Refining a nanobody against phosphoglycerate mutase

The target is a phosphoglycerate mutase from Eubacteriales. Its binding site is formed mostly by helices and loops, and it presents aromatic side chains and methionines alongside several charged residues.

The target sequence is: MELILIRHGTTQGNLEKRFIGTLDVPLLPQGEELARRVGPTLPRVEHIYRSPLRRCLRTAELLWPGVPMTVVDELRESDFGPFEGKNHEELKDDPLYQAWIGMGEHPDFANMPVGESAQQVTDRVSRGLEKVAADAAARGCARVGVVSHGGALMSLLTKYGRPERAYYGWMCPNCGGFRAELNPDTLELTILEEYEGEKGL

The starting binder, a nanobody, is: QVQLVESGGGLVQPGGSLRLSCAASGFTISENVMYWVRQAPGKGPEWLSHMDAGDGSTKYTDSVKGRFTISRDNAKNTLYLQMNSLKPDDTAVYYCVALLLDVPYFKYWGQGTQVTVSS

Predicted starting complex, target first:
């Protein structure tokens, strides 16, 4: 079975470099247009699994019009806690942020968890992939779409993506992502193709 | 793909100078926080300097302040570390590190370049 893994389209938070995790922000008009242009370049899918957040709903509708969807809560983005809705410029004088990113006079690169830790995100999205694999197998699907978020997909693919890459090696643009073959026993995802979003048009 | 490639390391005498380069691809360095980090044999990493996104404001650890200068060339998407008045204690592997502000929140490390300060 193949998975077409796609990061949602562009939001205002992406343009402003804001921490958007649990905040339920919409796509920009150009983010919708991007999804409309990318959709025809992707393989057809029989079913869509998506994050509960509306930016992923709207992206999925535009990528694959008329295809049925199932919400998988575990595919939601990282919770950024007190940083939600803010960007680097707004946070750079905040002592908690400075400690976390190592910008103080004596920077400490301690990985203080804010909201969800990297491991918490990885464990959650792993459960999400298990649900997708089981439901798609029960439906007899040969190819399904998965619409999620940058951090969620990077955490998922760091664990399951093959050949292995470091976390930022899985970074993809809005409406970009990967075509992968799922091993149903190991949940490993063998990369068949990469999608560049707008750059691939 | 995101990639950081350091170069410019080597053997230099005490009091000498080196300029390290870090060629970045897959992201724009001026939109992210960039760091220089070194790790001497048998020691933990030491964070030397960073350059903030946007305005490019800089900070340095006390041990290199006045001797090392972080800079960038946005047209070449390249970060630099000018190292002057080098001491044997500066012997280490030097890493370019990025904090990408678009997505959460691992720092991405290059493979490093060796600097050896010895007579």
């Amino acid at each position: 079975m193949e998975l077409i893994l796609i990061r949602h389209g562009t939001t205002q938070g992406n343009l402003e470099k804001r921490f958007i995790g649990t905040l339920d922000v919409p796509l920009l008009p150009q983010g919708e247009e991007l999804a409309r242009r990318v959709g025809p370049t992707l393989p057809r899918v029989e079913h869509i699994y998506r994050s509960p957040l509306r930016r992923c709903l709207r992206t999925a509708e535009l990528l694959w019009p008329g295809v049925p969807m199932t919400v998988v809560d575990e595919l939601r983005e990282s919770d950024f806690g007190p940083f939600e809705g803010k960007n680097h410029e707004e946070l750079k004088d905040d002592p908690l942020y400075q400690a976390w990113i190592g910008m103080g006079e004596h920077p400490d690169f301690a990985n203080m968890p804010v909201g969800e830790s990297a491991q918490q995100v990885t464990d959650r999205v792993s459960r999400g992939l298990e649900k997708v694999a089981a439901d798609a197998a029960a439906r007899g699907c040969a190819r399904v779409g998965v619409v999620s978020h940058g951090g969620a997909l990077m955490s998922l693919l760091t664990k399951y993506g093959r050949p292995e890459r470091a976390y930022y090696g899985w970074m993809c643009p809005n409406c970009g992502g990967f075509r992968a073959e799922l091993n149903p026993d190991t949940l490993e995802l063998t990369i068949l193709e990469e999608y560049e979003g707008e750059k691939g048009l | 793909q995101v990639q950081l490639v350091e170069s410019g390391g080597g053997l230099v005498q005490p009091g000498g100078s080196l300029r390290l380069s870090c060629a970045a691809s897959g992201f724009t360095i001026s939109e992210n926080v960039m760091y220089w980090v070194r790790q001497a044999p048998g020691k933990g990493p030491e964070w030397l300097s960073h350059m903030d996104a946007g305005d490019g404001s800089t900070k340095y650890t006390d041990s290199v302040k006045g001797r090392f200068t972080i800079s960038r060339d946005n047209a070449k998407n390249t970060l630099y570390l000018q190292m002057n008045s080098l001491k044997p204690d500066d012997t280490a592997v030097y890493y370019c590190v990025a904090l990408l502000l678009d997505v959460p929140y691992f720092k991405y490390w290059g493979q490093g370049t060796q600097v050896t300060v010895s007579s």

None of the binders described here has been made or assayed, so every structure and binding outcome is a computed prediction. Residues are numbered sequentially along each chain, not by an antibody scheme. Each candidate is made from the running best, initially the starting design, and CDR1, CDR2 and CDR3 are the binder's variable loops.

The first candidate combines V33T and Y105Q. Binder V33, in CDR1, rests against target H88, while Y105, in CDR3, lies among target F19, F80 and W100. Against the running best, the variant is predicted to bind more weakly. It cannot be placed reliably on the target, so its contacts are unknown. Removing a ring from an aromatic cluster is a plausible cause, though V33T may contribute.

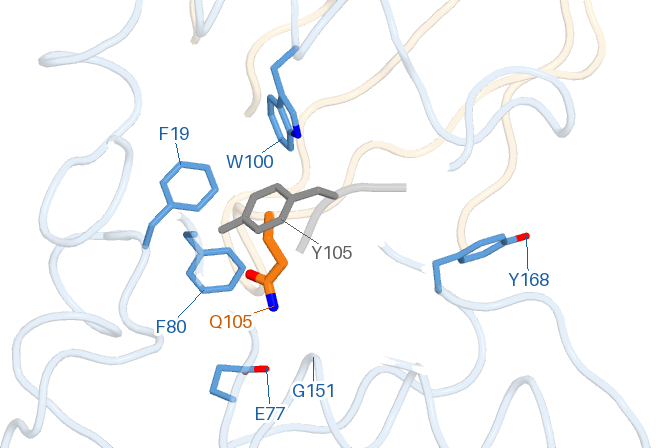
Binder Y105Q near target F19, F80 and W100, with the old side chain gray, the new one orange and target residues blue. These views use one predicted model apiece and draw its polar contacts as dashes; the description keeps to bonds found in a majority of the models.

Next come D52L and F106I. Binder D52, in CDR2, hydrogen-bonds to target H88 near the like-charged E89. In CDR3, F106 touches target A118, Y167 and Y168, with a backbone hydrogen bond to Y168. In this variant, the binder's predicted hold is far weaker. No dependable binding geometry emerges. Leucine cannot supply the aspartate's hydrogen bond, but either mutation could be responsible.

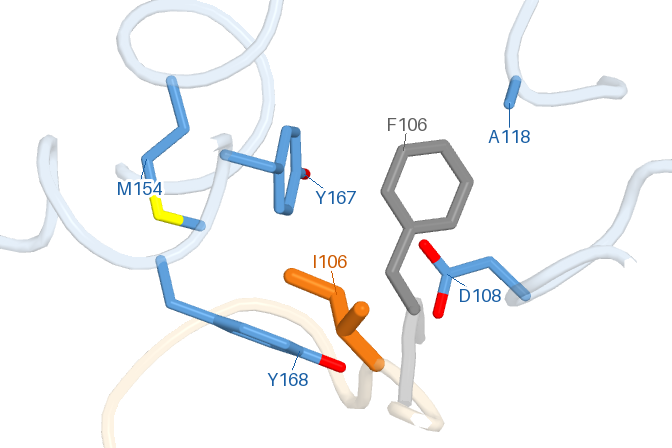
Binder F106I with target A118, Y167 and Y168.

Another candidate pairs Y105W with F106V, changing the tyrosine among target F19, F80 and W100 and the phenylalanine beside target A118, Y167 and Y168. The pair is expected to leave the binder binding more tightly, and it becomes the running best. W105 keeps target F19 and F80, adds F109, G151 and Y167, and hydrogen-bonds to Y167. V106 still touches both target tyrosines. The larger indole probably fills the pocket better, although its effect is not separated from the valine's.

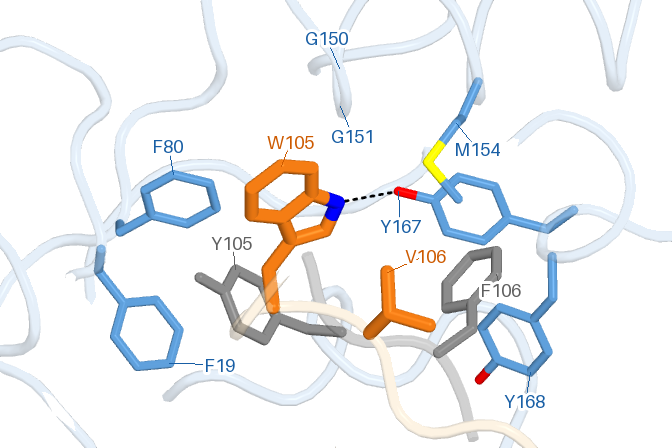
Binder Y105W and F106V with target F19, F80, Y167 and Y168.

P104V and K107G alter the flanking CDR3 positions. Binder P104 sits against target F19. K107 lies along target W100 and I101, hydrogen-bonds to the backbone of target W100 and M103, and has a backbone hydrogen bond to Y168. Compared with the running best, predicted binding is much weaker. The variant's placement is uncertain. Losing a proline while gaining a glycine may make the loop too flexible.

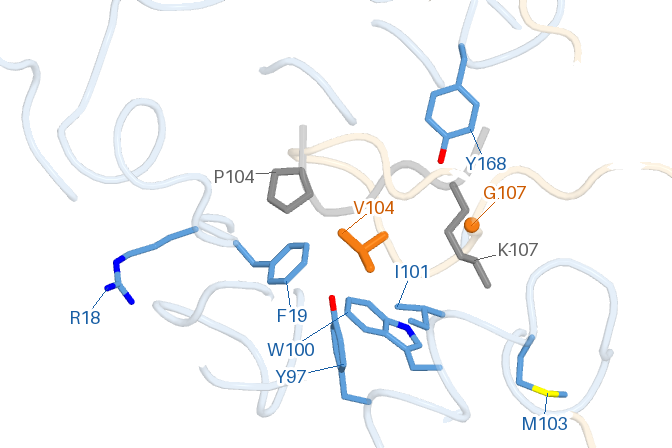
Binder P104V and K107G with target F19, W100, I101 and M103.

In CDR1, V33S and Y35I replace residues touching target H88 and I101, respectively. The modelled hold on the target is weaker. Both contacts survive, and S33 even adds a hydrogen bond to H88, so the contacts do not explain the loss.

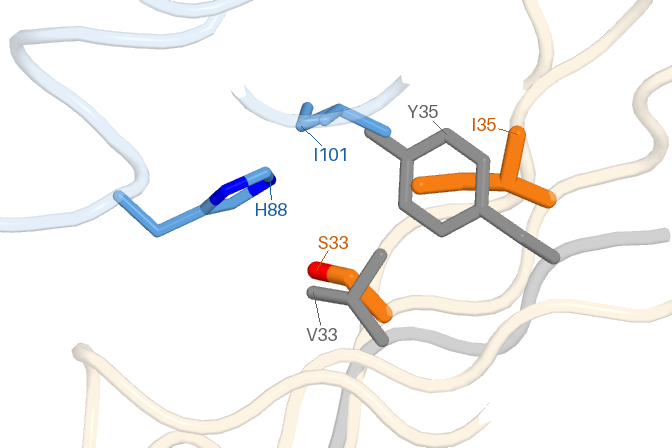
Binder V33S and Y35I with target H88 and I101.

Y35L and K107D change the tyrosine beside target I101 and the lysine bonded to the backbone of target W100 and M103. Together they are predicted to leave the binder binding far less tightly. L35 still meets I101, but D107 only grazes target H106. Lysine can donate hydrogen bonds to backbone carbonyls and a carboxylate cannot, which makes K107D the likelier cause.

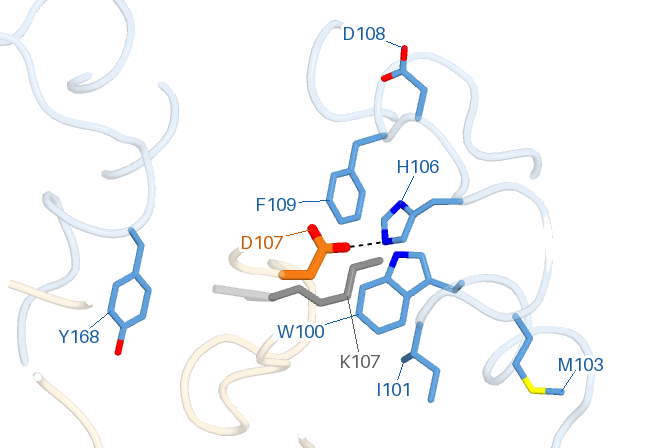
Binder K107D with target W100, I101, M103 and H106.

The next candidate carries L101S and Y108S in CDR3. Binder L101 touches target K17 and H88, and Y108 leans on target Y168. Relative to the running best, computed binding is weaker. S101 retains only K17, and S108 has no lasting partner. The serines are probably too small to cover the same surface.

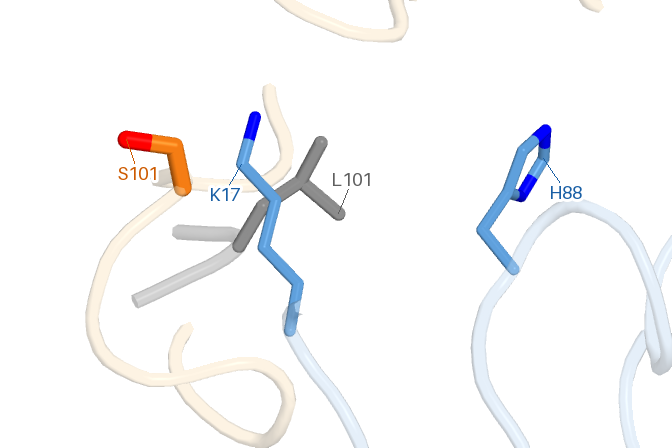
Binder L101S with target K17 and H88.

V103F changes a single CDR3 residue that touches target M171. In this variant the predicted hold is stronger, and the mutation joins the running best. F103 keeps M171 and extends to target C172. Here the gain belongs to one mutation, probably because a broad aromatic ring fits well against these two sulfur-containing side chains.

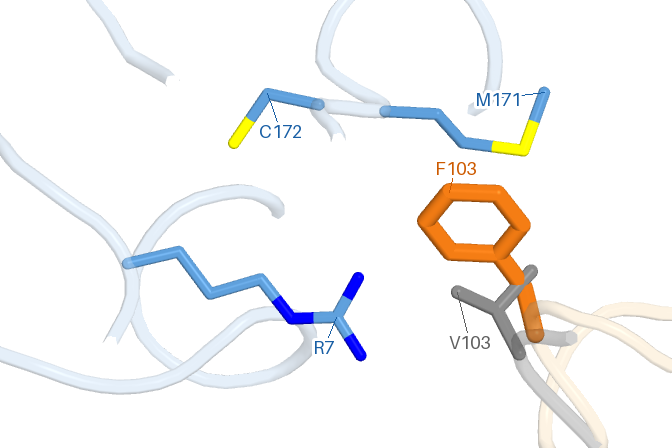
Binder V103F with target R7, M171 and C172.

L101I and F103I replace the leucine against target K17 and the phenylalanine against target M171 and C172. They are expected to leave the binder binding much less tightly. Binder I101 keeps K17, whereas I103 reaches only M171. Losing C172 fits the idea that the ring matters, though two new beta-branched residues may also strain the loop.

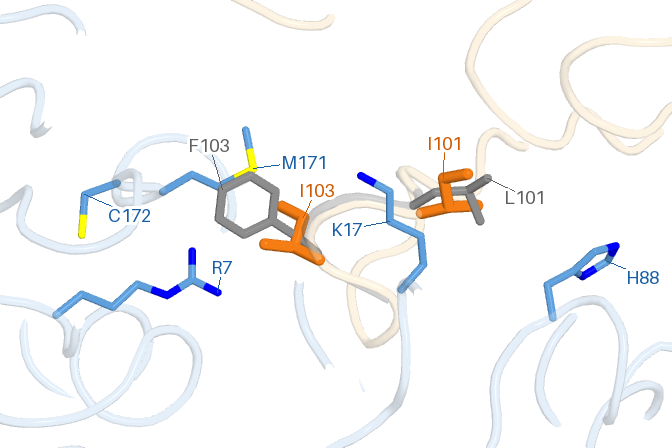
Binder L101I and F103I with target K17, M171 and C172.

Y35L now appears with D52E. Binder Y35 touches target H88 and I101, while D52 hydrogen-bonds to H88, lies near target E89 and forms a salt bridge with target K92. Against the running best, the variant is predicted to bind more tightly, and both mutations are kept. E52 retains the hydrogen bond and also lies against H88, but it loses the salt bridge and remains near E89. L35 scarcely reaches I101.

The framework contacts change too. Binder V37 and P45 gain target F109, and binder W47 takes over target G102 from binder P45 and W109. Binder K107 also loses I101. The benefit may come from glutamate's longer reach or from this repacking, and it cannot be assigned to either mutation alone.

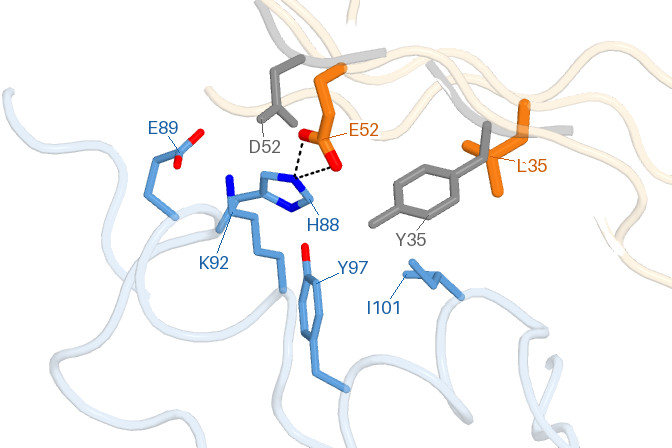
Binder Y35L and D52E with target H88, E89, K92 and I101.

K59A and L99K change a CDR2 lysine touching target M103 and a CDR3 leucine touching target I101. The binder's computed hold is weaker. A59 makes no consistent contact, and K99 lies against target Y97 and W100 instead. Binder W47 and P104 find new partners, but the framework contacts with target F109 and G102 disappear. The lost nonpolar packing may outweigh the additions.

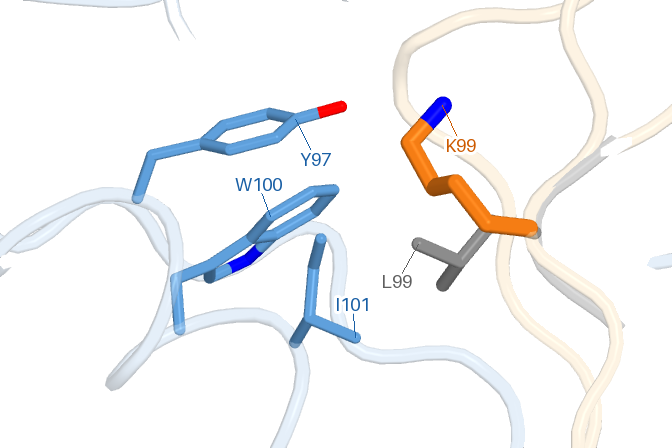
Binder L99K with target Y97, W100 and I101.

The following candidate combines L35Y and W105G. Binder L35 skims target I101, while W105 is surrounded by target F19, F80, P113, G150, G151, M154 and Y167, its hydrogen-bond partner. The pair is predicted to leave the binder binding less tightly. Binder Y35 and K107 engage I101, but G105 only brushes the pocket, and the framework loses target F109 and G102. Emptying the pocket is a likely cost.

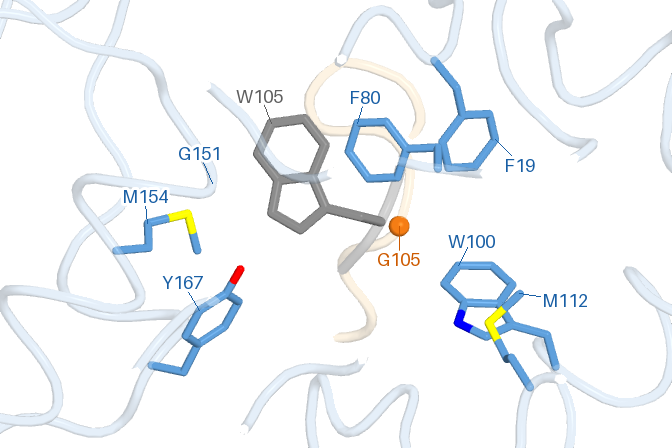
Binder W105G with target F19, F80, M154 and Y167.

L101Q and W105Y replace the leucine beside target K17 and H88 and the same pocket tryptophan. Beside the running best, the variant's modelled binding is far weaker. Q101 keeps only K17. Y105 touches target F19, F80 and G151 and bonds to the G151 backbone, but loses the rest of the pocket, and the framework again leaves F109 and G102. Since the glycine candidate lost less, side-chain size at 105 cannot be the whole explanation, and the accompanying mutations probably matter.

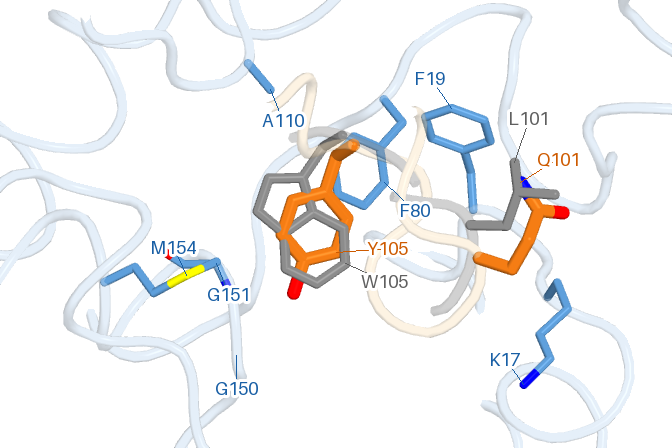
Binder L101Q and W105Y with target K17, F19, F80 and G151.

F103G and K107R alter the ring against target M171 and C172 and the lysine now bonded to the backbone of target W100 and A110. The predicted hold is much weaker. G103 hardly meets M171, and R107 keeps the bond to W100 but not to A110. The whole binder shifts, and its P104 leaves target F19. Loss of the ring may drive the movement, though the bulkier arginine could share the responsibility.

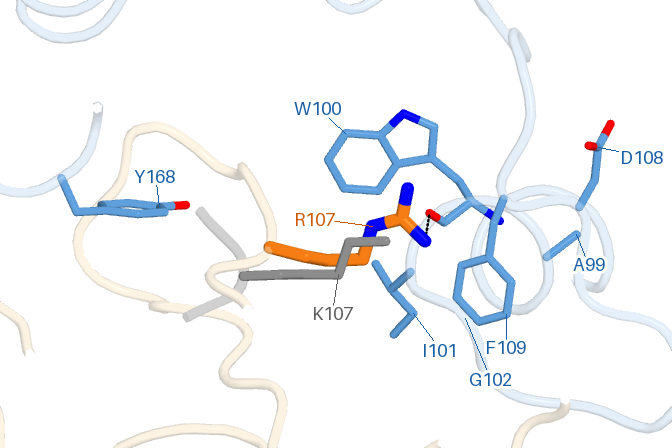
Binder K107R with target W100, I101 and F109.

F103V and W105Y restore the starting residues at the target's M171–C172 patch and F19–F80 pocket. They are expected to leave the binder binding far less tightly. The modelled complex is too uncertain to read contacts from, but the result is consistent with the two large rings helping to seat CDR3.

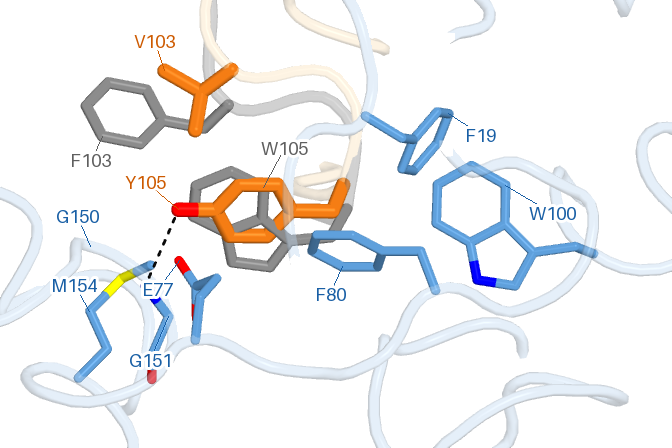
Binder F103V and W105Y with target F19, F80, G151 and M154.

P104L replaces only the proline against target F19. Compared with the running best, predicted binding is far weaker. L104 keeps F19 and adds target R18, but binder E52 loses its packing against H88 and K107 loses its bond to A110. These more distant losses suggest that proline's restricted backbone shapes the loop and so positions other parts of the interface.

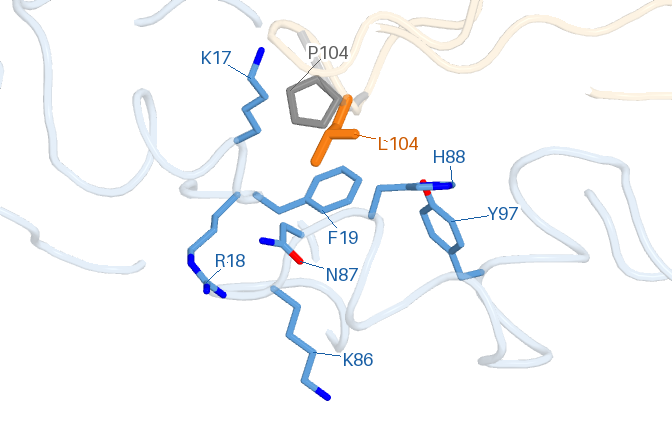
Binder P104L with target R18, F19 and H88.

P104V and W105F change that proline on target F19 and the tryptophan bonded to target Y167. The computed hold is much weaker. V104 touches target K17 and F19, and binder F103 gains target R7 and M154. F105, however, retains only target F80, G151 and M154, and it has no side-chain hydrogen-bond donor. An altered loop and a less well filled pocket may both contribute.

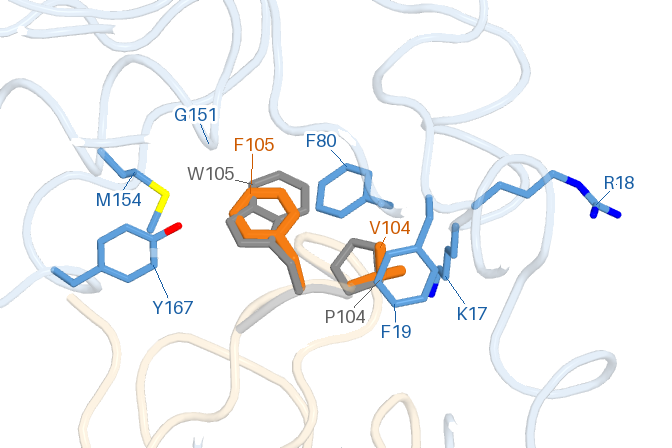
Binder P104V and W105F with target K17, F19, F80 and Y167.

K107Y and Y108M replace the lysine bonded to the backbone of target W100 and A110 and the tyrosine against target Y168. The mutations are predicted to leave the binder binding less tightly. Y107 touches target W100 and I101 and bonds to the I101 backbone, while M108 keeps Y168. The new bond may not make up for those of the lysine, or methionine may suit Y168 less well than a ring does.

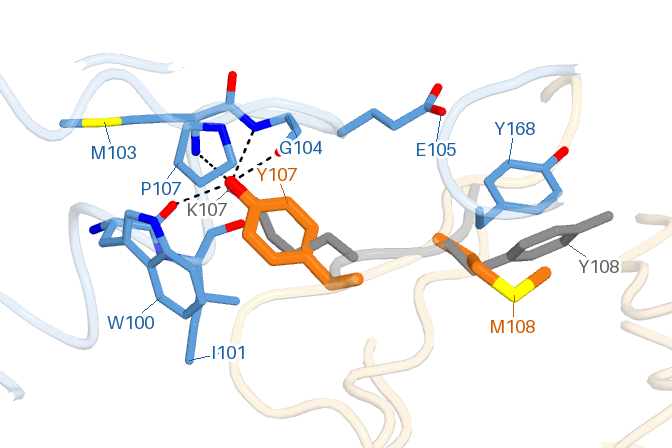
Binder K107Y and Y108M with target W100, I101 and Y168.

The best design overall carries Y35L, D52E, V103F, Y105W and F106V. It is predicted to bind far better than the starting design, and its interface is modelled with confidence.

Its sequence is: QVQLVESGGGLVQPGGSLRLSCAASGFTISENVMLWVRQAPGKGPEWLSHMEAGDGSTKYTDSVKGRFTISRDNAKNTLYLQMNSLKPDDTAVYYCVALLLDFPWVKYWGQGTQVTVSS

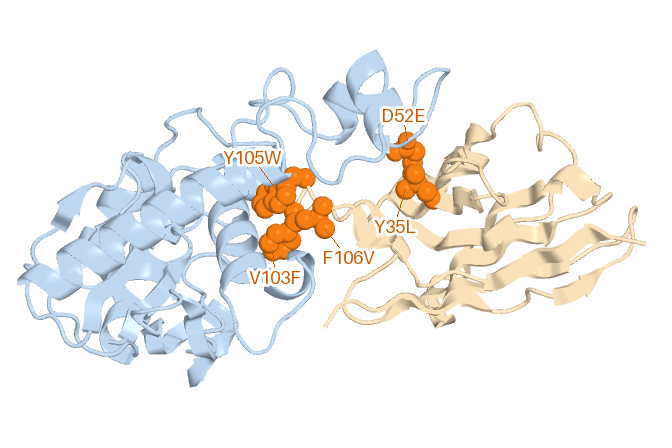
The final complex, with the target pale blue, the binder pale orange and the side chains that differ from the start as orange spheres.

The predictions favor a binder whose CDR3 carries most of the interface. They prefer phenylalanine at 103 against target M171 and C172, proline at 104 beside target F19, and tryptophan at 105 to fill the pocket lined by target F19, F80 and M154 and to bond with Y167. Single mutations support the choices at 103 and 104, whereas the other preferences are inferred from pairs. Valine is sufficient at 106 alongside the tryptophan, and lysine at 107 suits the target backbone at W100 and A110.

Around this core, the favored design keeps leucines at 99 and 101, tyrosine at 108 against target Y168, and a salt bridge, never varied, from binder D102 to target K17. Glutamate at 52, paired with leucine at 35, engages target H88, while framework residues cover target G102, M103 and F109. The predictions argue against replacing the proline, shrinking the rings at 103 and 105, placing an acid at 107, or exchanging the CDR3 leucines for polar residues. They also show that an added contact is no assurance of improvement, so each mutation must be judged across the whole interface.